# Tuning a nanobody against a MafI family immunity protein

The target is a MafI family immunity protein from Actinomycetes, or possibly one domain of it. The site is mostly helical, with acidic side chains surrounding a few hydrophobic ones.

Target sequence: MGEEVDFRQAQADILALLNESPITSGDVRADVRELVQVGELGLAFDTLCSWIFEDSLAISRHFYERLKVLGDELEEKAAVNRLDELIVE

Starting nanobody: QVQLVESGGGLVQAGGSLRLSCAASGIEFRFYDMAWYRQDPGKQRALVARITVLGRTKYDDSVKGRFTISRDNAKNTVHLQMNSLKPEDTAVYYCNAKKHGSRGEYWGQGTQVTVSS

Folding the sequences together gives this model.
């Protein structure tokens, strides 16, 4: 039994990942929040993942696995590509 | 293979209008902030107009009220409507695509706009 993507839950999940992320730029964080607020969840998720990758920010395996699950649910698997390279155990 | 192809440039008399178009292929267009830049001989490219993934626009002060940038995500195109053209608007105009939230960007080959007196 597959779960349908709950739009409201996906909004909350992206915001939780943003809040827990290593991103420190206020402008970047505000950008992602705005994209979530207007309902552009795929773009918000891609933006979050892109900045983690572009700035080579270290992430935990647990955080990465949450990104991978949400990427699958949003059909944004490409956004998570190579983020496993940033895992710090 | 990413391509940005500009069209719609040409020669026009002062006070006239042109509509520039840029067709994008090889990218997920909806993820890109689009812009038009101009280049004068011997100078660096300068921003003319930008439109974000959310449709928010920014214009150089010299073109506000005369130029309008727009995008059509269904057709993967961005346009620059250029009204009340002045000889000072003469330049090569370039389409720019920058992925939102990243440093990746692409440029078109440019289209000449020439405004005669």

Every structure and binding effect here comes from computation, not measurement. Numbering runs sequentially along each chain. Each candidate makes swaps in the parent, the best design so far.

## CDR loops on an acidic surface

I'd call R30Q with L54P and K99R a heavy loser for predicted binding. In the parent, R30 and K99 form salt bridges with target E76 and D46, while L54 rests against target E34 and L35. Lost charge or a proline-distorted CDR2 could be responsible, but the candidate has no reliable pose to check.

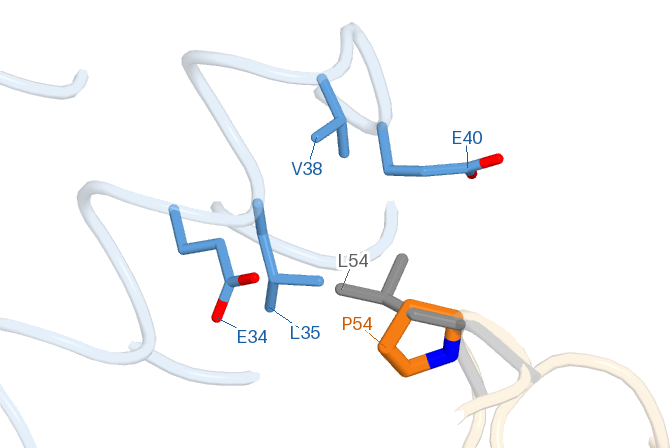
L54P overlaid on the parent's pose, with the old side chain gray, the new one orange, and target E34, L35, V38 and E40 blue. Here and below, any dashes link polar atoms that lie close in one sampled model; the discussion ignores those that don't recur across predictions.

For R56F with S102R, the computed call is much weaker binding than the parent's. Phenylalanine cannot keep R56's salt bridge to target E34, and arginine may crowd the spot where S102 meets target E54. The new contacts are uncertain.

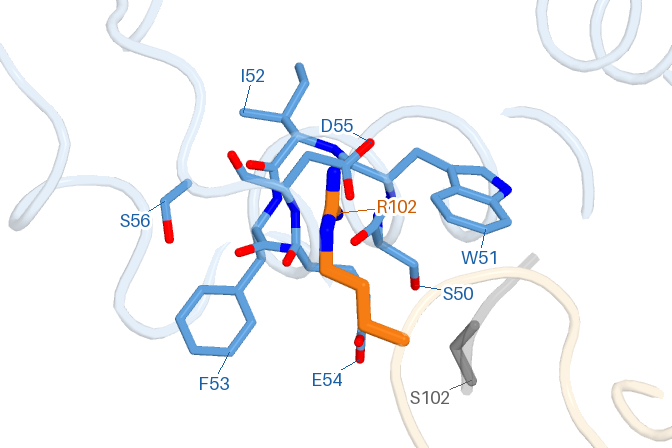
S102R overlaid on the parent's pose, near target W51, E54 and D55.

Where V53I and H100R are made, predicted affinity drops. The parent's V53 touches target L43, and its H100 hydrogen-bonds to target D31 while leaning on T47. Larger side chains may fit poorly here, though no dependable pose confirms it.

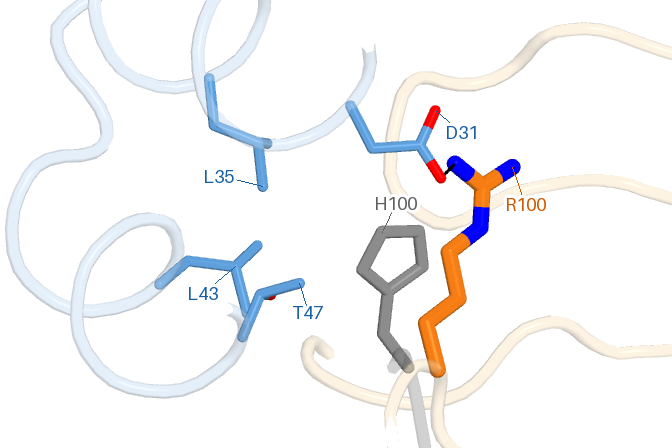
H100R beside target D31, L35, L43 and T47.

The model reports impaired binding for V53Y with G101T and S102N. All three add bulk where the parent meets target L43, W51 and E54. Threonine might also disturb G101's backbone hydrogen bond to target W51, but the binding geometry is unresolved.

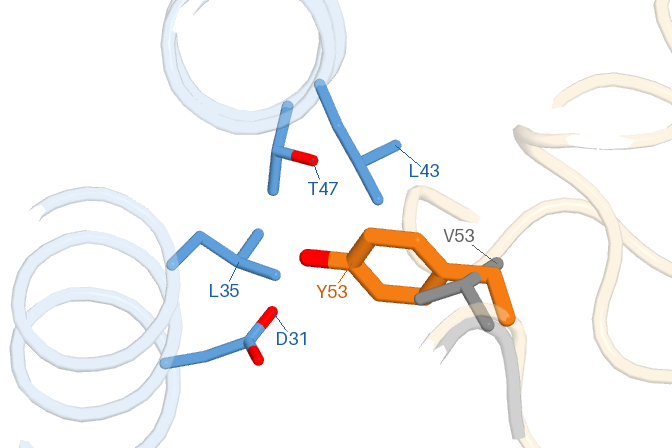
V53Y overlaid on the parent's pose, near target L35, L43 and T47.

I'd call K99R with R103D a big loser for modelled binding. The parent's K99 and R103 pair with target D46 and D55. No trustworthy pose emerges, but aspartate at 103 would put negative charge beside target E54 and D55, a plausible source of repulsion.

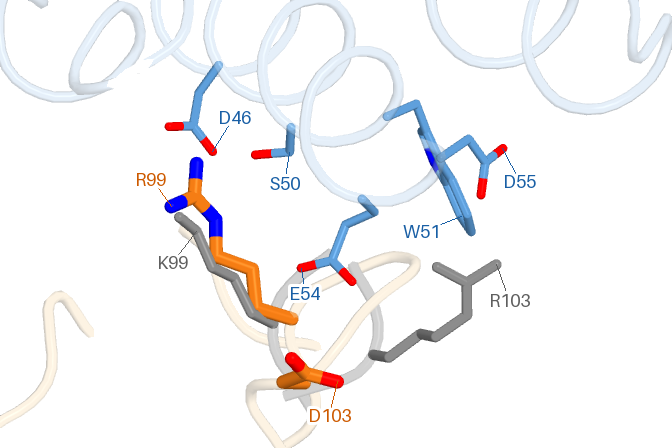
K99R and R103D overlaid on the parent's pose, near target D46, E54 and D55.

## CDR1 and CDR2 side chains

For R56M, the predicted verdict is weakened binding. Methionine is long and flexible but uncharged, so it cannot form the salt bridge with target E34. Although the candidate cannot be placed reliably, this lone swap suggests that E34 needs a polar partner.

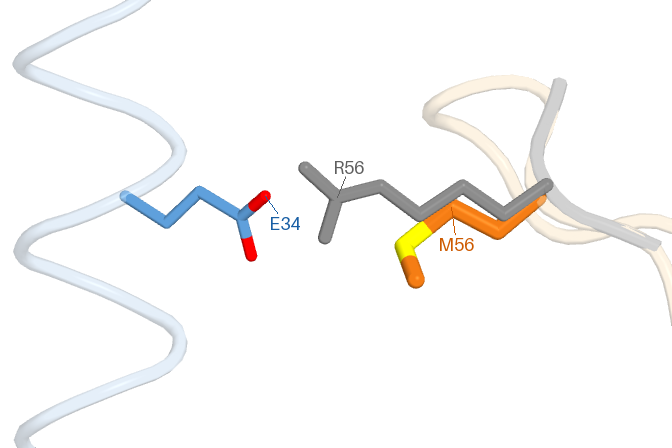
R56M overlaid on the parent's pose, beside target E34.

Where F31K is made, predicted affinity climbs, and this candidate becomes the parent. Phenylalanine lies against target L43 and D46. Lysine keeps those contacts and adds salt bridges to target D46 and E76, probably because it combines a hydrocarbon stem with a charged tip. Binder S102 also gains a hydrogen bond to target E54.

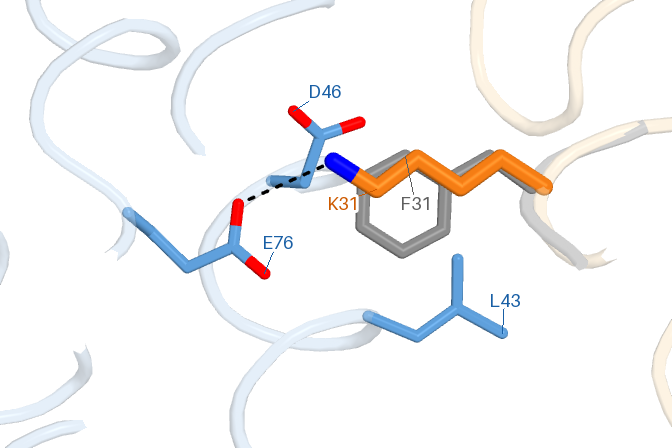
F31K among target L43, D46 and E76.

The model gives L54V impaired binding. Leucine nestles against target E34, L35 and V38, whereas the shorter valine only grazes L35, V38 and E40, so reach seems to matter. Elsewhere, binder R103 gains contact with target W51, and binder S102 loses its hydrogen bond.

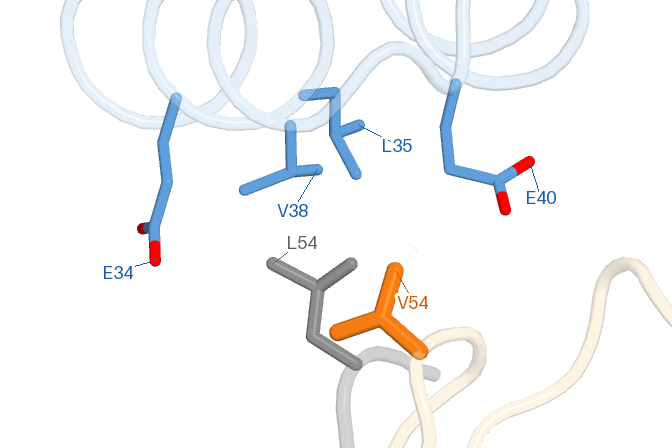
L54V facing target E34, L35, V38 and E40.

## CDR3 and its neighboring loops

I'd call K31R with G101S and E105D a major loser for predicted binding. The parent's K31 bridges two target acids, its G101 now only brushes the target, and its E105 makes no steady contact. Charges are preserved and no pose is convincing, so the contacts leave this loss unexplained.

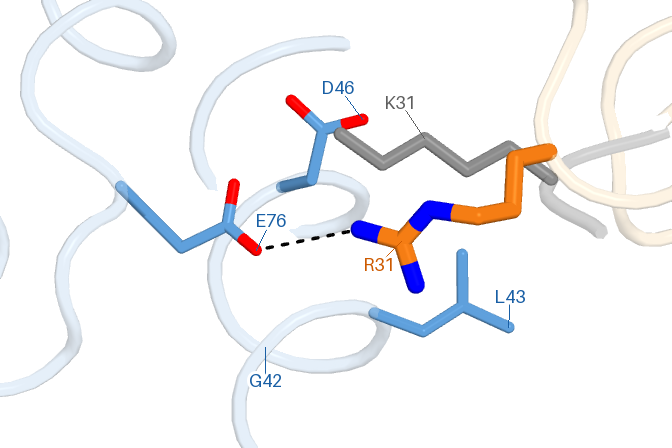
K31R near target G42, L43, D46 and E76.

For L54M with H100Y and S102K, the computed call is sharply weakened binding. The swaps replace a well-packed leucine and the binder's hydrogen-bond partners for target D31 and E54. Crowding in CDR3 is possible, though the new arrangement is unknown.

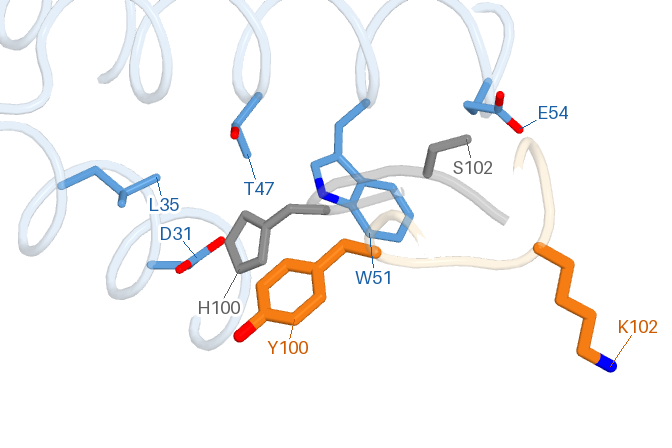
H100Y and S102K overlaid on the parent's pose, near target D31, T47, W51 and E54.

Where L54F, H100Y and R103E are made, expected affinity plunges. Larger rings replace the side chains facing target L35 and D31, and glutamate reverses the charge that pairs with target D55. Without a credible pose, blame cannot be divided.

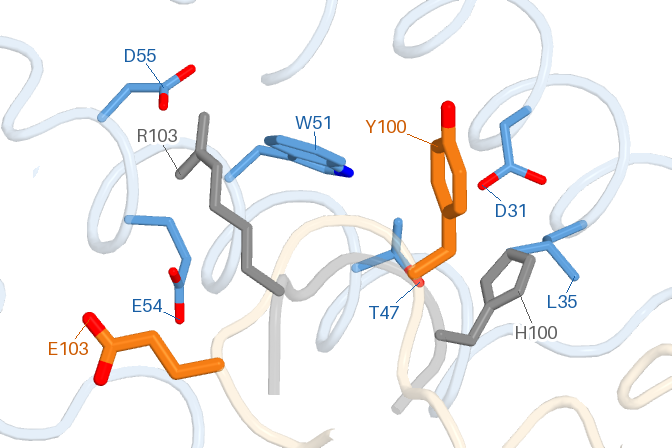
H100Y and R103E overlaid on the parent's pose, near target D31, W51, E54 and D55.

The model returns impaired binding for K31Y with R103F. Y31 still touches target L43 and D46 and hydrogen-bonds to E76, but lysine's salt bridges disappear, as does binder R30's. F103 lies against target W51, without arginine's polar links to E54 and D55. Binder K99 also ends up near the like-charged target R82. Packing apparently fails to repay these costs.

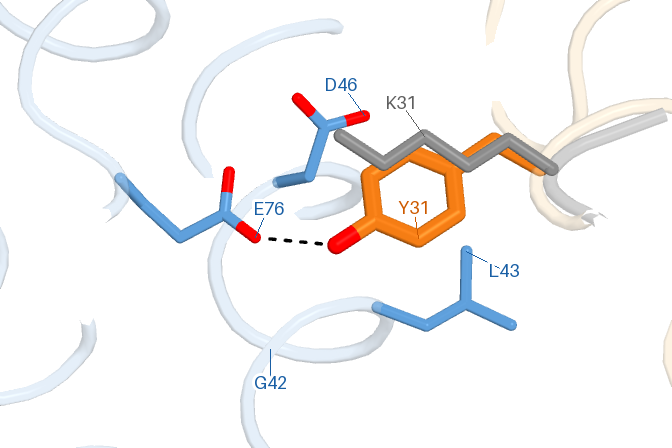
K31Y beside target L43, D46 and E76.

I'd call L54E with G101H a severe loser for computed binding. An acid replaces the leucine lying against target E34, L35 and V38, and a ring replaces the glycine skimming target T47, S50 and W51. Repulsion and crowding are reasonable guesses, with no firm pose to test them.

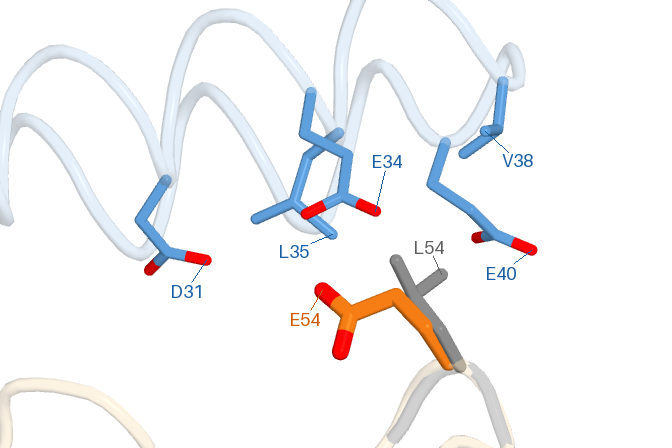
L54E overlaid on the parent's pose, near target E34, L35, V38 and E40.

For R30H with S102G, the predicted verdict is greatly improved binding, and both swaps enter the parent. R30's salt bridge to target E76 and S102's hydrogen bond to target E54 vanish. H30 merely brushes target L43, and G102 hardly meets target W51 and E54, while binder R103 gains packing against W51. These contacts explain little of so large a gain, though glycine may let CDR3 settle more comfortably.

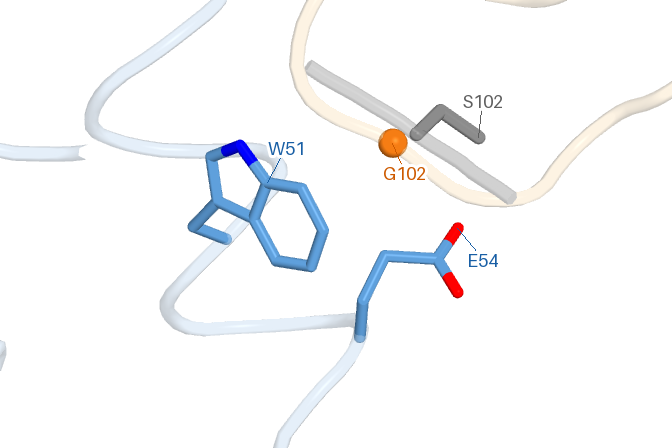
S102G next to target W51 and E54.

Where K31R and H100G are made, modelled affinity falls steeply. Glycine removes the ring that touches and hydrogen-bonds to target D31, while arginine reshapes the charged tip facing target D46 and E76. Either could hurt, and the pose is too uncertain to tell.

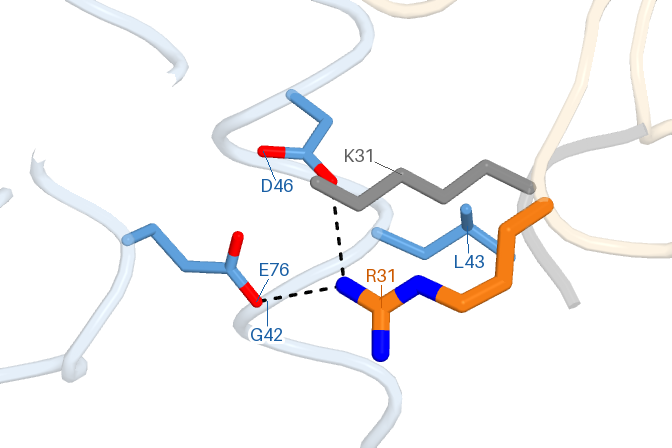
K31R with target G42, L43, D46 and E76.

## Around target W51, E54 and D55

The model shows improved binding for R56Y with R103Y and G104E, and all three carry forward. Y56 trades the salt bridge to target E34 for a hydrogen bond and packing. Y103 gives up salt bridges to target E54 and D55 but lies across W51, E54 and D55, hydrogen-bonding to D55. E104, like the glycine before it, makes no lasting contact, and binder H100 regains target T47. Tyrosine's ring and hydroxyl may suit both spots, but no swap is tested alone.

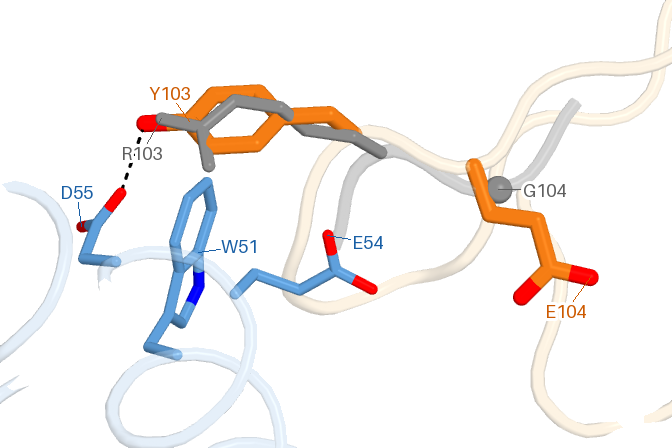
R103Y and G104E near target W51, E54 and D55.

I'd call K31R with Y103R a heavy loser for predicted binding. R31 keeps both salt bridges but stops packing against target D46. R103 recovers bridges to target E54 and D55 at the expense of tyrosine's broader packing, and binder H100 loses target T47. Close fit seems to matter more here than extra charge pairing.

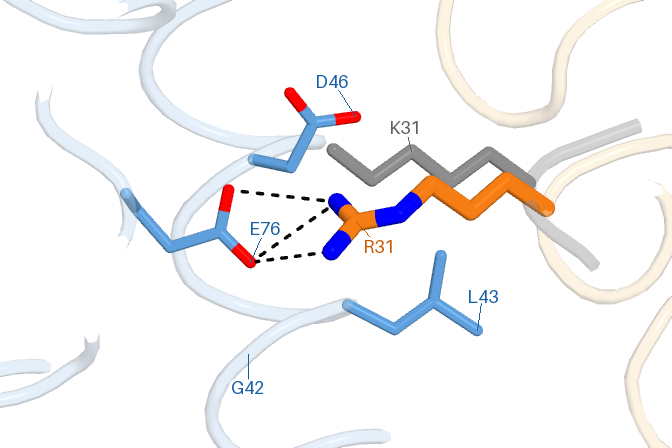
K31R facing target L43, D46 and E76.

For G102N, the computed call is far weaker binding. Asparagine presses against target S50 and E54, where glycine makes only glancing contact with the surface. Binder Y103 loses its packing on target D55, and binder K99 sits near the positive target R82. The added side chain probably pushes CDR3 out of position.

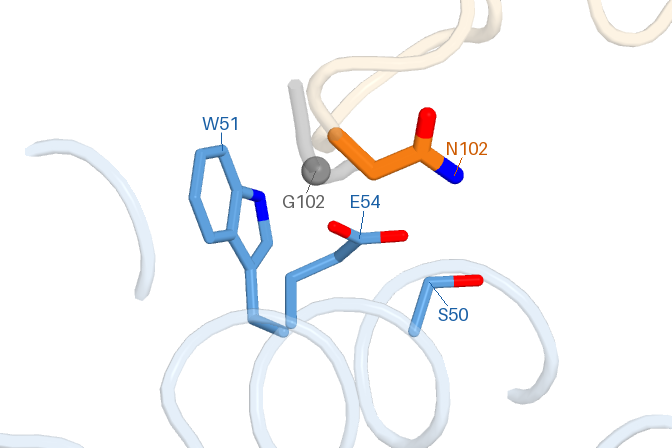
G102N against target S50, W51 and E54.

Where H30Y, K31N and H100T are made, predicted affinity tumbles. H30 has little contact to lose, but asparagine cannot form K31's salt bridges to target D46 and E76, and threonine may not reach target D31 as H100 does. The new contacts cannot be assigned with confidence.

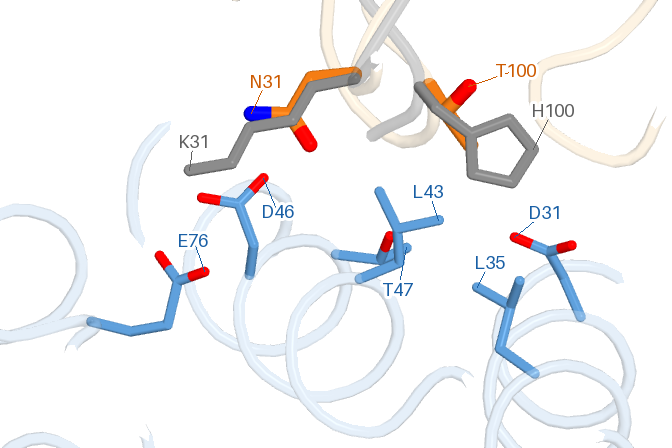
K31N and H100T overlaid on the parent's pose, near target D31, D46, T47 and E76.

## What the target wants

The best design carries R30H, F31K, R56Y, S102G, R103Y and G104E. It is predicted to bind far better than the starting nanobody, with a confidently modelled interface.

Final nanobody: QVQLVESGGGLVQAGGSLRLSCAASGIEFHKYDMAWYRQDPGKQRALVARITVLGYTKYDDSVKGRFTISRDNAKNTVHLQMNSLKPEDTAVYYCNAKKHGGYEEYWGQGTQVTVSS

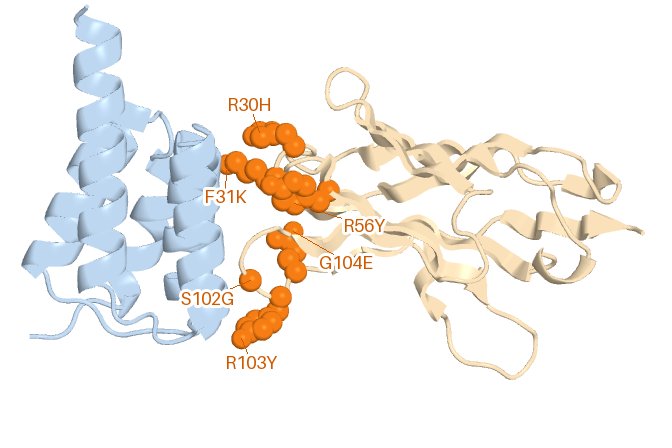
The final complex, with the target pale blue, the binder pale orange and the changed side chains as orange spheres.

The predictions favor lysine at binder position 31, lying along target L43 and pairing with D46 and E76. In CDR2, they favor keeping V53 against target L43, a full-length leucine at 54 against target L35 and V38, and a side chain at 56 that can hydrogen-bond to target E34.

In CDR3, the favored design holds target D46 and S50 with K99, target D31 and T47 with H100, and target W51, E54 and D55 with Y103. Glycine is preferred at 102. It also stays at 101, although alternatives there, as at 53, 99 and 100, appear only alongside other swaps.

The predictions argue against bulk at binder positions 101 and 102, acids at 54 or 103, and arginine at 31, mostly on evidence from combined swaps. Acidic as this target is, the models favor positive charge only where it fits, with close packing and hydrogen bonds serving elsewhere.